The target is a zinc-finger domain-containing protein from Streptomyces.

Target sequence: MTDKPSRLELLYFARRVIVQQAQTSLAQLDRWISVEKEREAARRRAEDRRPPPPEWLLERGIGAESPPALIHQGGCAMADGVRIQPISEGQARRALYEHVEACPFCNPDTALHFVPE

Starting minibinder sequence: GEVTDESLRRFFLQMVRKAQGNIAELRAMGGDSPEQRAPLAHLEAVIRINRRAAANPGPESLDRRARAEDRAQQRFLRAVA

Structure prediction before any mutation:
Amino acid sequence: MTDKPSRLELLYFARRVIVQQAQTSLAQLDRWISVEKEREAARRRAEDRRPPPPEWLLERGIGAESPPALIHQGGCAMADGVRIQPISEGQARRALYEHVEACPFCNPDTALHFVPE
Amino acid sequence: GEVTDESLRRFFLQMVRKAQGNIAELRAMGGDSPEQRAPLAHLEAVIRINRRAAANPGPESLDRRARAEDRAQQRFLRAVA
């Protein structure tokens, strides 16, 4: 007799099949997106915990007392060695005021707007 | 949980399981009409495509599977039109 599905019922079934396939794919994409968001957040937290590079460096001279010899800006290529000490801006200004020489390659005195007396 | 071979395999097998459920639902409707052939053929194609992809999961299998499913869907829409 007519205990088979109608054409309309089969069209609705086809619609449900396509919707379910799309929903399954979207659910998987949402899971992958969520993982990637967490990875991006973790990278940002790691970057935020990196200490900033020092802005100023003191180079000490050779000798038993290792006197201050030169002031550099952070990142100066000439400030490469074991006698290099990171210092604060205030320490850099004080050293220049006490006549420690400014490195001629990175010019920390210009960067600090320092004018010798 | 990144896009890995295992997460791809799990996704492909999920597509198989859902298509198998849809076949069971289609059979439960009763009948054996020519109009039932198109949805049955589509669901069988989805199973075949995703089983093949699950056997060798990876970036290339994801791409091949996507193209095969697009062709199957186009064929399905034409058959029910």

None of these binders has been made or tested; all structures and binding effects are predictions.

The first variant carries the binder mutations Leu43→Gln/Arg65→Pro. Leu43, in helix 2, rests against target Phe13 and Val17, while Arg65, in helix 3, grazes target Ser25. Put simply, the pair is predicted to make this binder stick far less tightly, and the start remains the running best. No reliable bound structure emerges. Glutamine may suit the nonpolar patch poorly, and proline may disrupt helix 3.

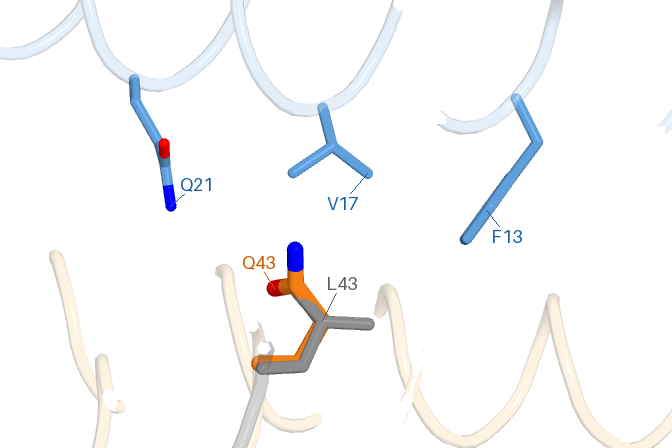
Leu43→Gln by target Phe13, Val17 and Gln21, with the variant laid onto the earlier pose and the old side chain gray, the new one orange and target residues blue. Throughout, dashed lines are the polar contacts of just the one model drawn; the description keeps to bonds found in a majority of the models.

Lys18→Asp/Gly30→Val changes a helix 1 lysine lying against target Gln20 and Thr24, and a loop glycine that skims target Asp3, Lys4 and Pro5. This variant's predicted binding underperforms the running best. Its placement is uncertain, but aspartate plausibly lacks the reach of lysine, and valine may strain the loop.

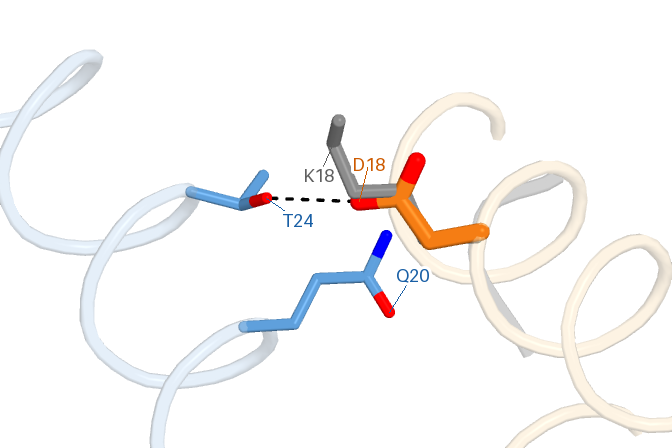
Lys18→Asp beside target Gln20 and Thr24.

Next is Met15→Gln/Met29→Val/Ser33→Trp/Gln36→Lys. In helix 1, Met15 contacts target Gln21 and Thr24, and Met29 contacts target Pro5 and Phe13. Loop residue Ser33 has no steady partner, while Gln36 in helix 2 meets target Pro5 and Leu10. The modelled complex is likely much looser than with the running best. The new contacts are unresolved, though losing both methionines could remove useful nonpolar packing.

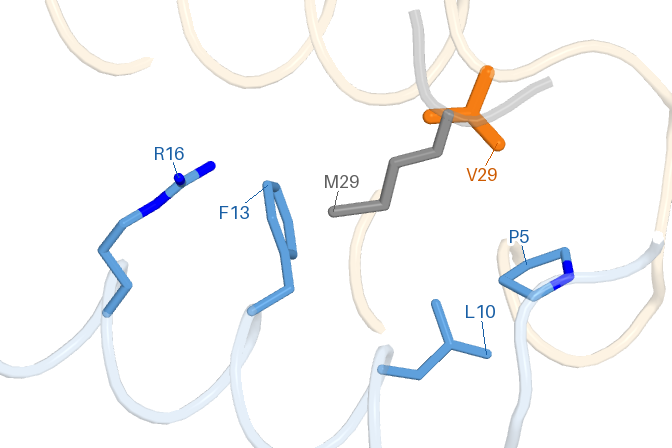
Met29→Val among target Pro5, Leu10, Phe13 and Arg16.

Ser7→Trp/Lys18→Arg alters helix 1, where Ser7 hydrogen-bonds to target Trp32 and Lys18 meets target Gln20 and Thr24. The binder carrying this pair falls far short of the running best in predicted binding. It finds no dependable docking position. Tryptophan lacks serine's hydroxyl and may crowd target Trp32, although the arginine could also contribute.

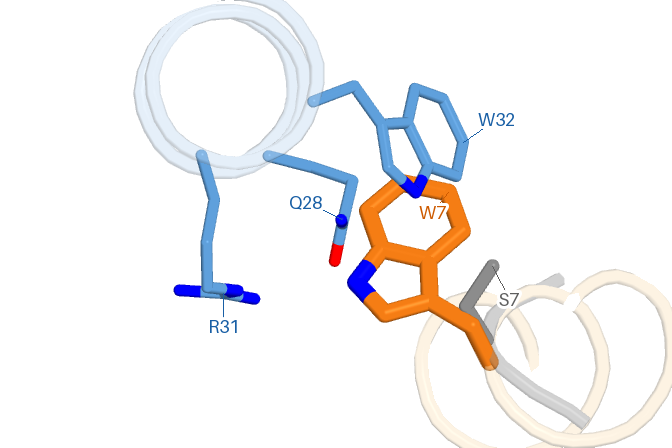
Ser7→Trp near target Gln28, Arg31 and Trp32, with the variant laid onto the earlier pose.

Glu2→Gln/Glu25→Tyr/Gly30→Ile/Ala81→Gln involves two salt bridges, from binder Glu2 to target Arg39 and from binder Glu25 to target Arg16. Glu25 also touches target Phe13, Gly30 skims the target's N-terminal loop, and Ala81 has a backbone hydrogen bond with target Arg7. By the model's reckoning, this variant is a weaker binder than the running best. Its geometry is unclear, but the loss of both charge pairs is a possible cause.

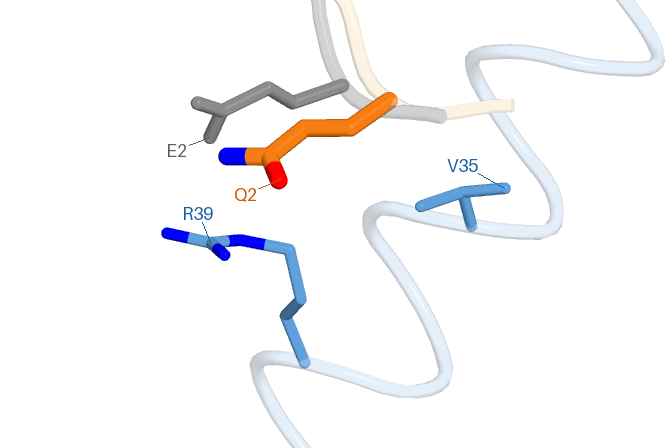
Glu2→Gln beside target Val35 and Arg39.

In Lys18→Leu/Glu25→Lys/Leu26→Ala/Leu43→Phe, the first position contacts target Gln20 and Thr24, and the other three surround target Phe13. Placed in the running best, these mutations shift predicted binding unfavorably. No new contacts can be assigned with confidence. Lys25 might repel target Arg16, and shrinking one leucine while enlarging the other might spoil the nonpolar fit.

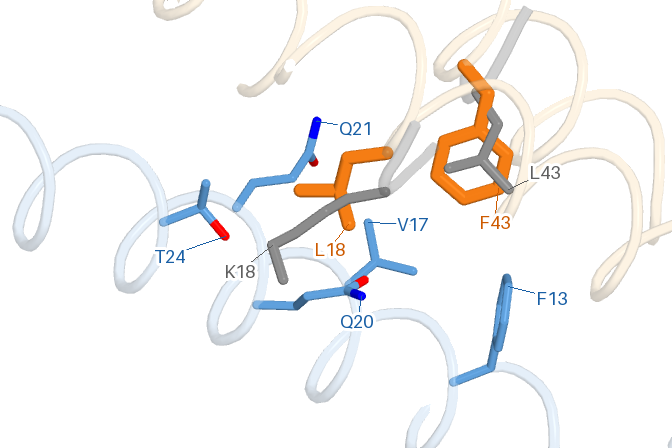
Lys18→Leu and Leu43→Phe with target Phe13, Val17, Gln20, Gln21 and Thr24.

Leu26→Met/Gly31→Ile/Leu43→Val/Leu77→Ala again changes both leucines touching target Phe13. Loop residue Gly31 brushes target Asp3 and Lys4, and Leu77 in helix 3 brushes target Ile18. The set is expected to make this binder stick less tightly than the running best. The bound arrangement is uncertain. All the replacements are nonpolar, so side-chain shape or loop flexibility may be the issue.

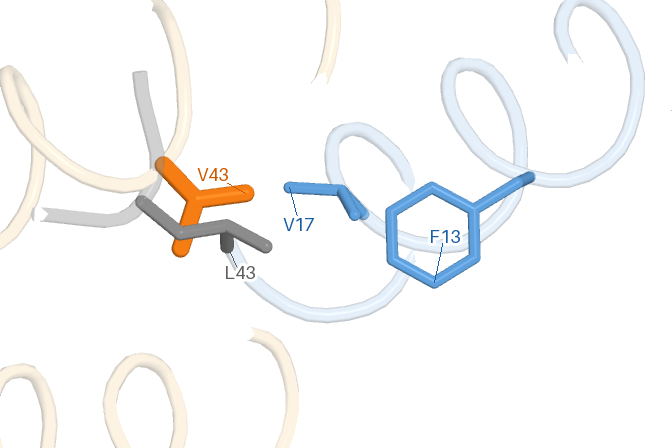
Leu43→Val beside target Phe13 and Val17.

Glu2→Arg/Leu26→Arg/Gly31→Leu/Ala81→Tyr replaces, in order, residues that meet target Arg39, Phe13, the N-terminal loop and Arg7. The variant's computed binding underperforms the running best. There is no trustworthy structure to inspect, but Arg2 would put like charges together at target Arg39, and Arg26 would bring charge into a nonpolar contact.

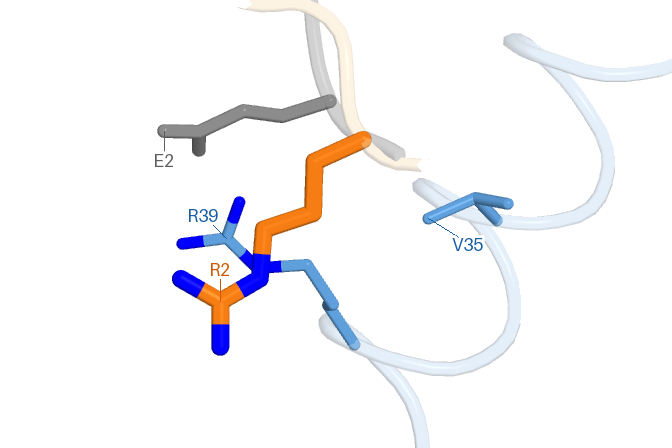
Glu2→Arg beside target Val35 and Arg39.

Phe11→Pro/Asn22→Gln falls within helix 1. Phe11 lies across target Thr24, Ser25 and Gln28, while Asn22 touches target Val17 and hydrogen-bonds to target Gln20. The predicted complex is likely looser than with the running best. Its contacts are undetermined. Proline removes a broad aromatic surface and probably distorts the helix, though its effect cannot be separated from that of the longer amide.

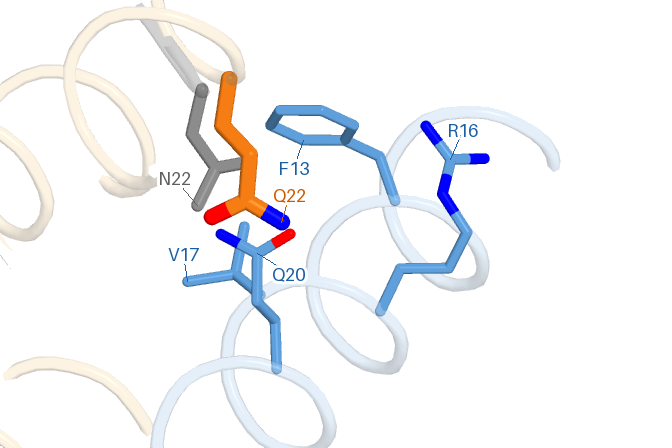
Asn22→Gln among target Phe13, Arg16, Val17 and Gln20.

In Gly1→Arg/Lys18→Ser/Leu26→Ile/His42→Asn, the terminal glycine lightly touches target Trp32 and Val35. Lys18 meets target Gln20 and Thr24, Leu26 meets target Phe13, and His42 in helix 2 hydrogen-bonds to target Gln21. The binder with these mutations trails the running best in predicted binding. It has no well-defined position on the target; serine and asparagine may be too short to keep the old contacts.

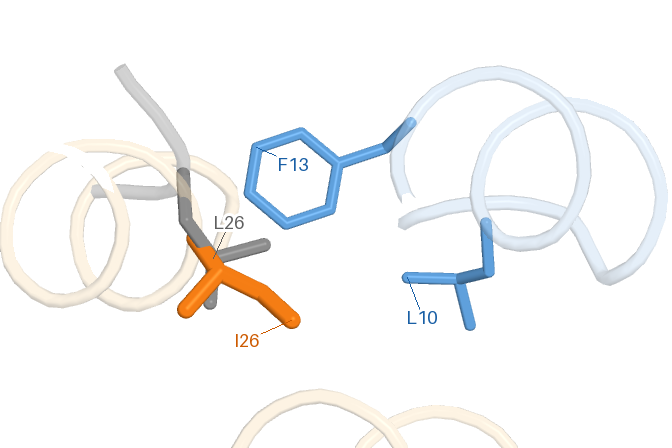
Leu26→Ile near target Leu10 and Phe13.

Val3→Lys/Leu26→Ile/Glu35→Tyr/Gln36→Trp spans both ends of the interface. Val3 sits against target Trp32 and Leu26 against target Phe13; Glu35 grazes target Leu10, and Gln36 contacts target Pro5 and Leu10. The model rates this variant a weaker binder than the running best. The docking is again uncertain. Every variant that replaces Leu26 loses ground, which hints that its shape matters, but it never changes alone.

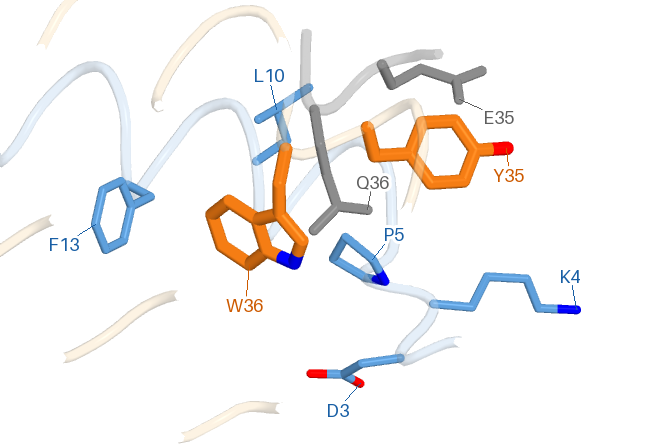
Gln36→Trp and Glu35→Tyr with target Asp3, Lys4, Pro5, Leu10 and Phe13.

Glu25→Leu/Phe76→Met changes the glutamate that meets target Phe13 and Arg16, and a helix 3 ring resting on target Ala14 and Ile18. Placed in the running best, the pair leaves predicted binding about where it was, and is not kept. Leu25 still touches target Phe13 but forms no salt bridge, and Met76 only grazes target Ile18.

The binder also shifts. Phe11 gains target Trp32, and Met15 gains target Ser25 and a backbone hydrogen bond with target Gln21. Meanwhile Ser7 loses its hydrogen bond, and Phe11 and Gln14 leave target Thr24. These gains and losses may offset each other.

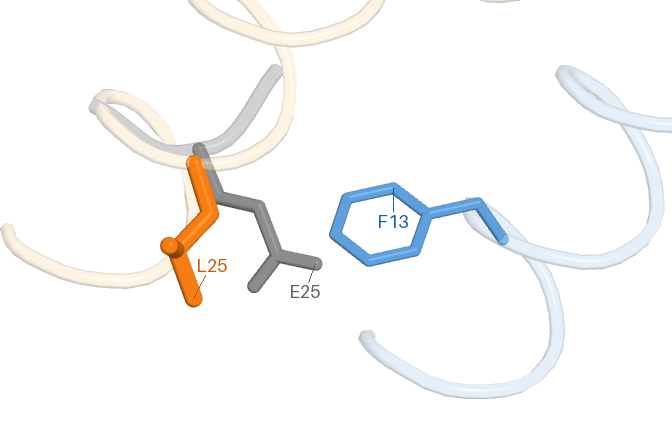
Glu25→Leu beside target Phe13, with the old binder laid onto the new pose.

Leu8→Arg/Lys18→Gln alters two helix 1 residues, the first against target Trp32 and the second against target Gln20 and Thr24. Put simply, the pair is predicted to make this binder stick more tightly, and the variant becomes the running best. Arg8 keeps the contact with target Trp32, which binder Leu62 now joins. Gln18 stays against target Gln20 and hydrogen-bonds to target Thr24. That bond may help, as may arginine's flat, positively charged group near an aromatic ring; neither mutation is tested alone.

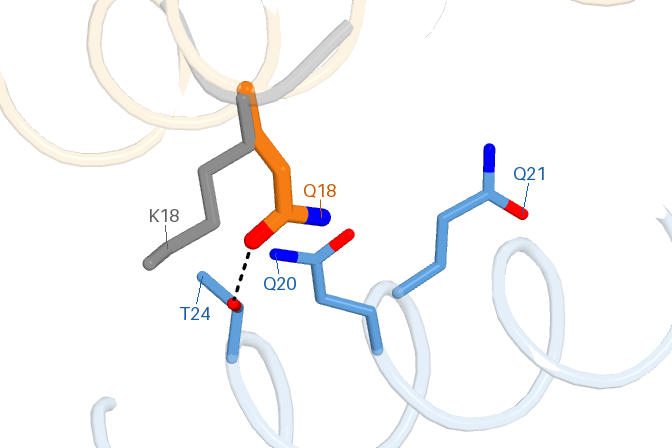
Lys18→Gln with target Gln20, Gln21 and Thr24.

Glu2→Pro/Arg8→Ile/Phe11→Leu/Ala81→Gln follows on that background. Glu2 pairs with target Arg39, Arg8 meets target Trp32, Phe11 covers target Thr24, Ser25 and Gln28, and Ala81 now just brushes target Arg7. This variant's predicted binding underperforms the running best. Pro2 makes a backbone hydrogen bond with target Trp32, which Ile8 and Leu11 both touch, and Gln81 remains peripheral. Leu11 keeps target Gln28 but loses the other two partners. That reduced coverage and the missing salt bridge are plausible causes.

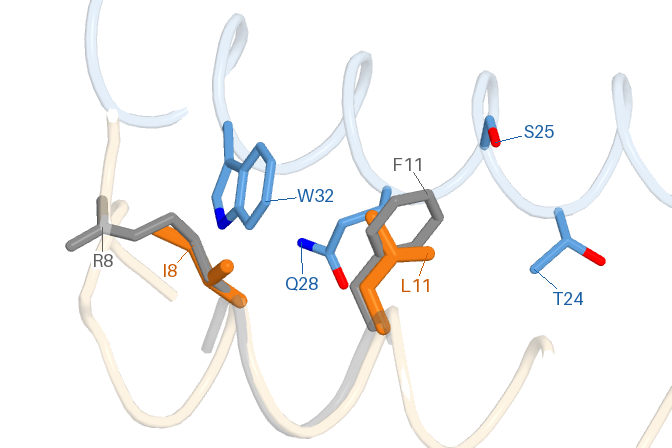
Phe11→Leu and Arg8→Ile with target Thr24, Ser25, Gln28 and Trp32.

Val3→Phe/Pro39→Phe replaces a loop valine touching target Trp32 and a helix 2 proline touching target Phe13. The modelled complex is likely tighter than with the running best, and both mutations are carried forward. Phe3 stays on target Trp32, while Phe39 spreads over target Phe13, Ala14 and Val17. Binder Glu2 gains a backbone hydrogen bond with target Trp32, and Glu35 a salt bridge with target Arg7. Gln36 leaves target Pro5, and Leu43 leaves target Phe13 and Val17. Phe39 appears to take over the leucine's patch and cover more of it, although either new ring could account for the gain.

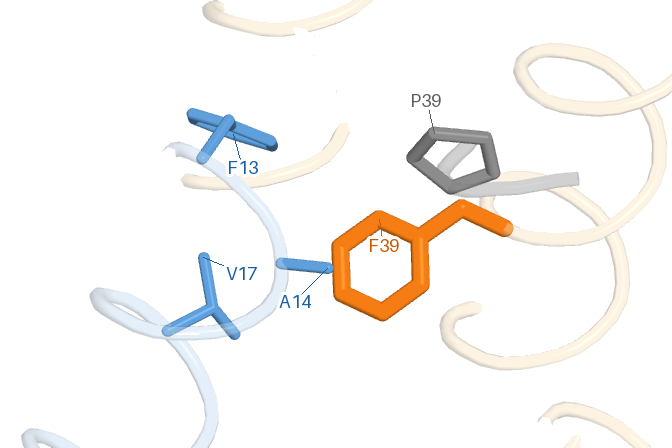
Pro39→Phe with target Phe13, Ala14 and Val17.

Gln18→Met/His42→Tyr/Gln73→Arg/Phe76→Tyr reaches all three helices. Gln18 touches target Gln20 and hydrogen-bonds to target Thr24, while His42 now has no steady partner. Gln73 grazes target Ile18, and Phe76 rests on target Ala14. The binder carrying this set outperforms the running best in predicted binding and takes its place.

Met18 lies against target Gln20 and Thr24, and Tyr42 both touches and hydrogen-bonds to target Gln21. Arg73 settles against target Ile18, and Tyr76 keeps target Ala14. The longer side chains may add enough packing to outweigh the lost hydrogen bonds from binder Gln18 and Asn22, but the credit belongs to the set.

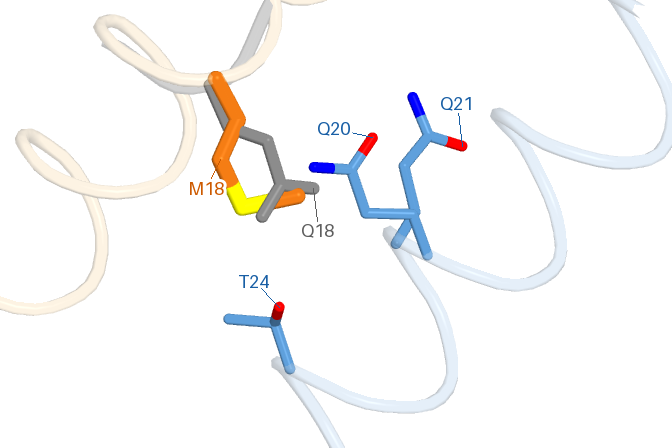
Gln18→Met with target Gln20, Gln21 and Thr24.

Ser7→Asp/Met18→Ala changes the serine that touches and hydrogen-bonds to target Trp32, and the methionine on target Gln20 and Thr24. By the model's reckoning, this variant is a far weaker binder than the running best. Asp7 scarcely reaches target Trp32, and Ala18 scarcely reaches target Gln20. Binder Glu2 and Arg8 also lose their contacts with the tryptophan. A carboxylate may unsettle that cluster, while alanine probably leaves a gap farther along the helix.

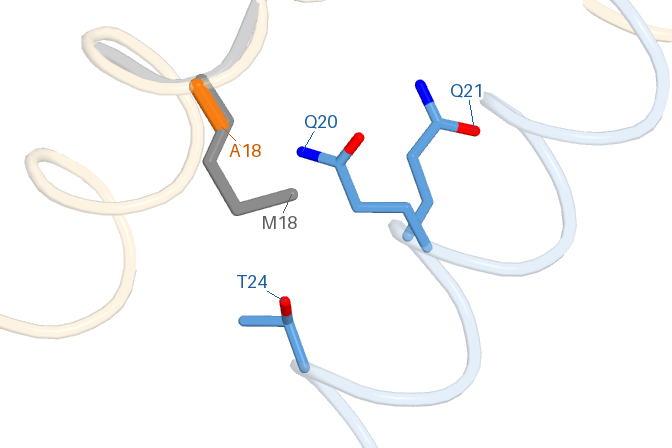
Met18→Ala with target Gln20, Gln21 and Thr24.

In Glu2→Ile/Gln14→Asn/Gln36→Trp/Leu62→Ile, the glutamate bonds to target Trp32 and Arg39, and the other three contact target Thr24, Leu10 and Trp32, respectively. Introduced into the running best, the set shifts predicted binding unfavorably. Ile2 trades both bonds for contact with target Val35, and Asn14 has no steady partner. Trp36 and Ile62 retain their predecessors' partners. Binder Asp32 gains a salt bridge with target Lys4, while Ser7 loses its packing against target Trp32. The losses at binder positions 2 and 14 seem the likeliest explanation.

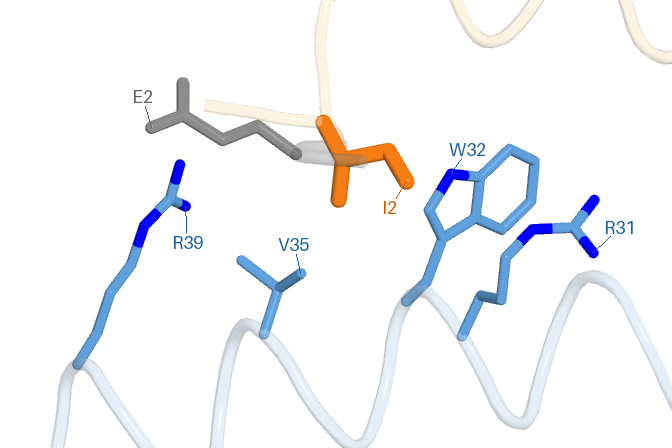
Glu2→Ile among target Arg31, Trp32, Val35 and Arg39.

Ser7→Val/Arg73→Trp replaces the serine hydrogen-bonded to target Trp32 and the arginine against target Ile18. The pair is predicted to make this binder stick far less tightly than the running best. Both new residues touch the same partners, but Val7 lacks the hydrogen bond, and binder Glu2 and Phe11 lose their contacts with target Trp32. Asn22 regains its hydrogen bond to target Gln20, and Tyr42 moves its packing from target Gln21 to Ile18. All three variants replacing Ser7 fare very poorly, suggesting that its small hydroxyl side chain matters, though each carries a second mutation.

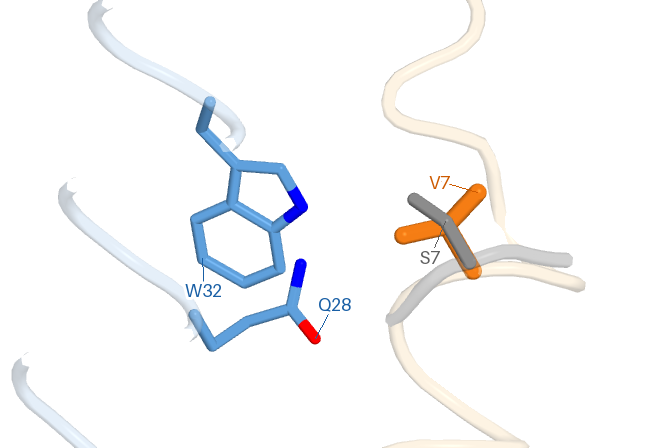
Ser7→Val beside target Gln28 and Trp32.

The overall best design differs from the start by Val3→Phe/Leu8→Arg/Lys18→Met/Pro39→Phe/His42→Tyr/Gln73→Arg/Phe76→Tyr. It is predicted to bind far better than the start, with a confidently modelled interface.

Final sequence: GEFTDESRRRFFLQMVRMAQGNIAELRAMGGDSPEQRAFLAYLEAVIRINRRAAANPGPESLDRRARAEDRARQRYLRAVA

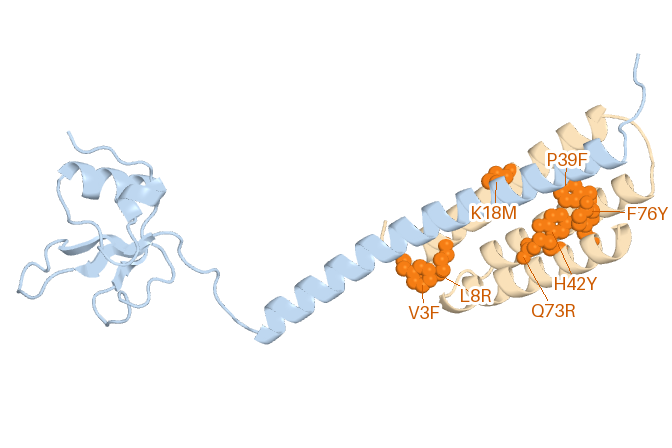
The final complex, with the target pale blue, the binder pale orange and the side chains that differ from the start as orange spheres.

The predictions favor a binder that surrounds target Trp32 at one end of a long helical surface and covers target Phe13, Ala14 and Val17 toward the other. Around the tryptophan, they favor a small hydrogen-bonding serine at binder position 7, aromatic rings at 3 and 11, arginine at 8 and leucine at 62, with glutamate at 2 to pair with target Arg39. On the nonpolar patch, they favor an aromatic ring at binder position 39, flanked by Leu26, Met29 and Tyr76, with Glu35 nearby to pair with target Arg7.

Between these sites, the favored side chains have reach: binder Gln14, Met15 and Met18 along target Gln20, Gln21 and Thr24, Tyr42 against target Gln21, and Arg73 against target Ile18. The salt bridge from binder Glu25 appears dispensable.

The predictions disfavor variants that replace binder Ser7 or Leu26, remove the negative charge at 2, put a short side chain at 18, or introduce proline at helical positions 11 or 65. Because every variant combines mutations, these preferences for single positions remain inferences.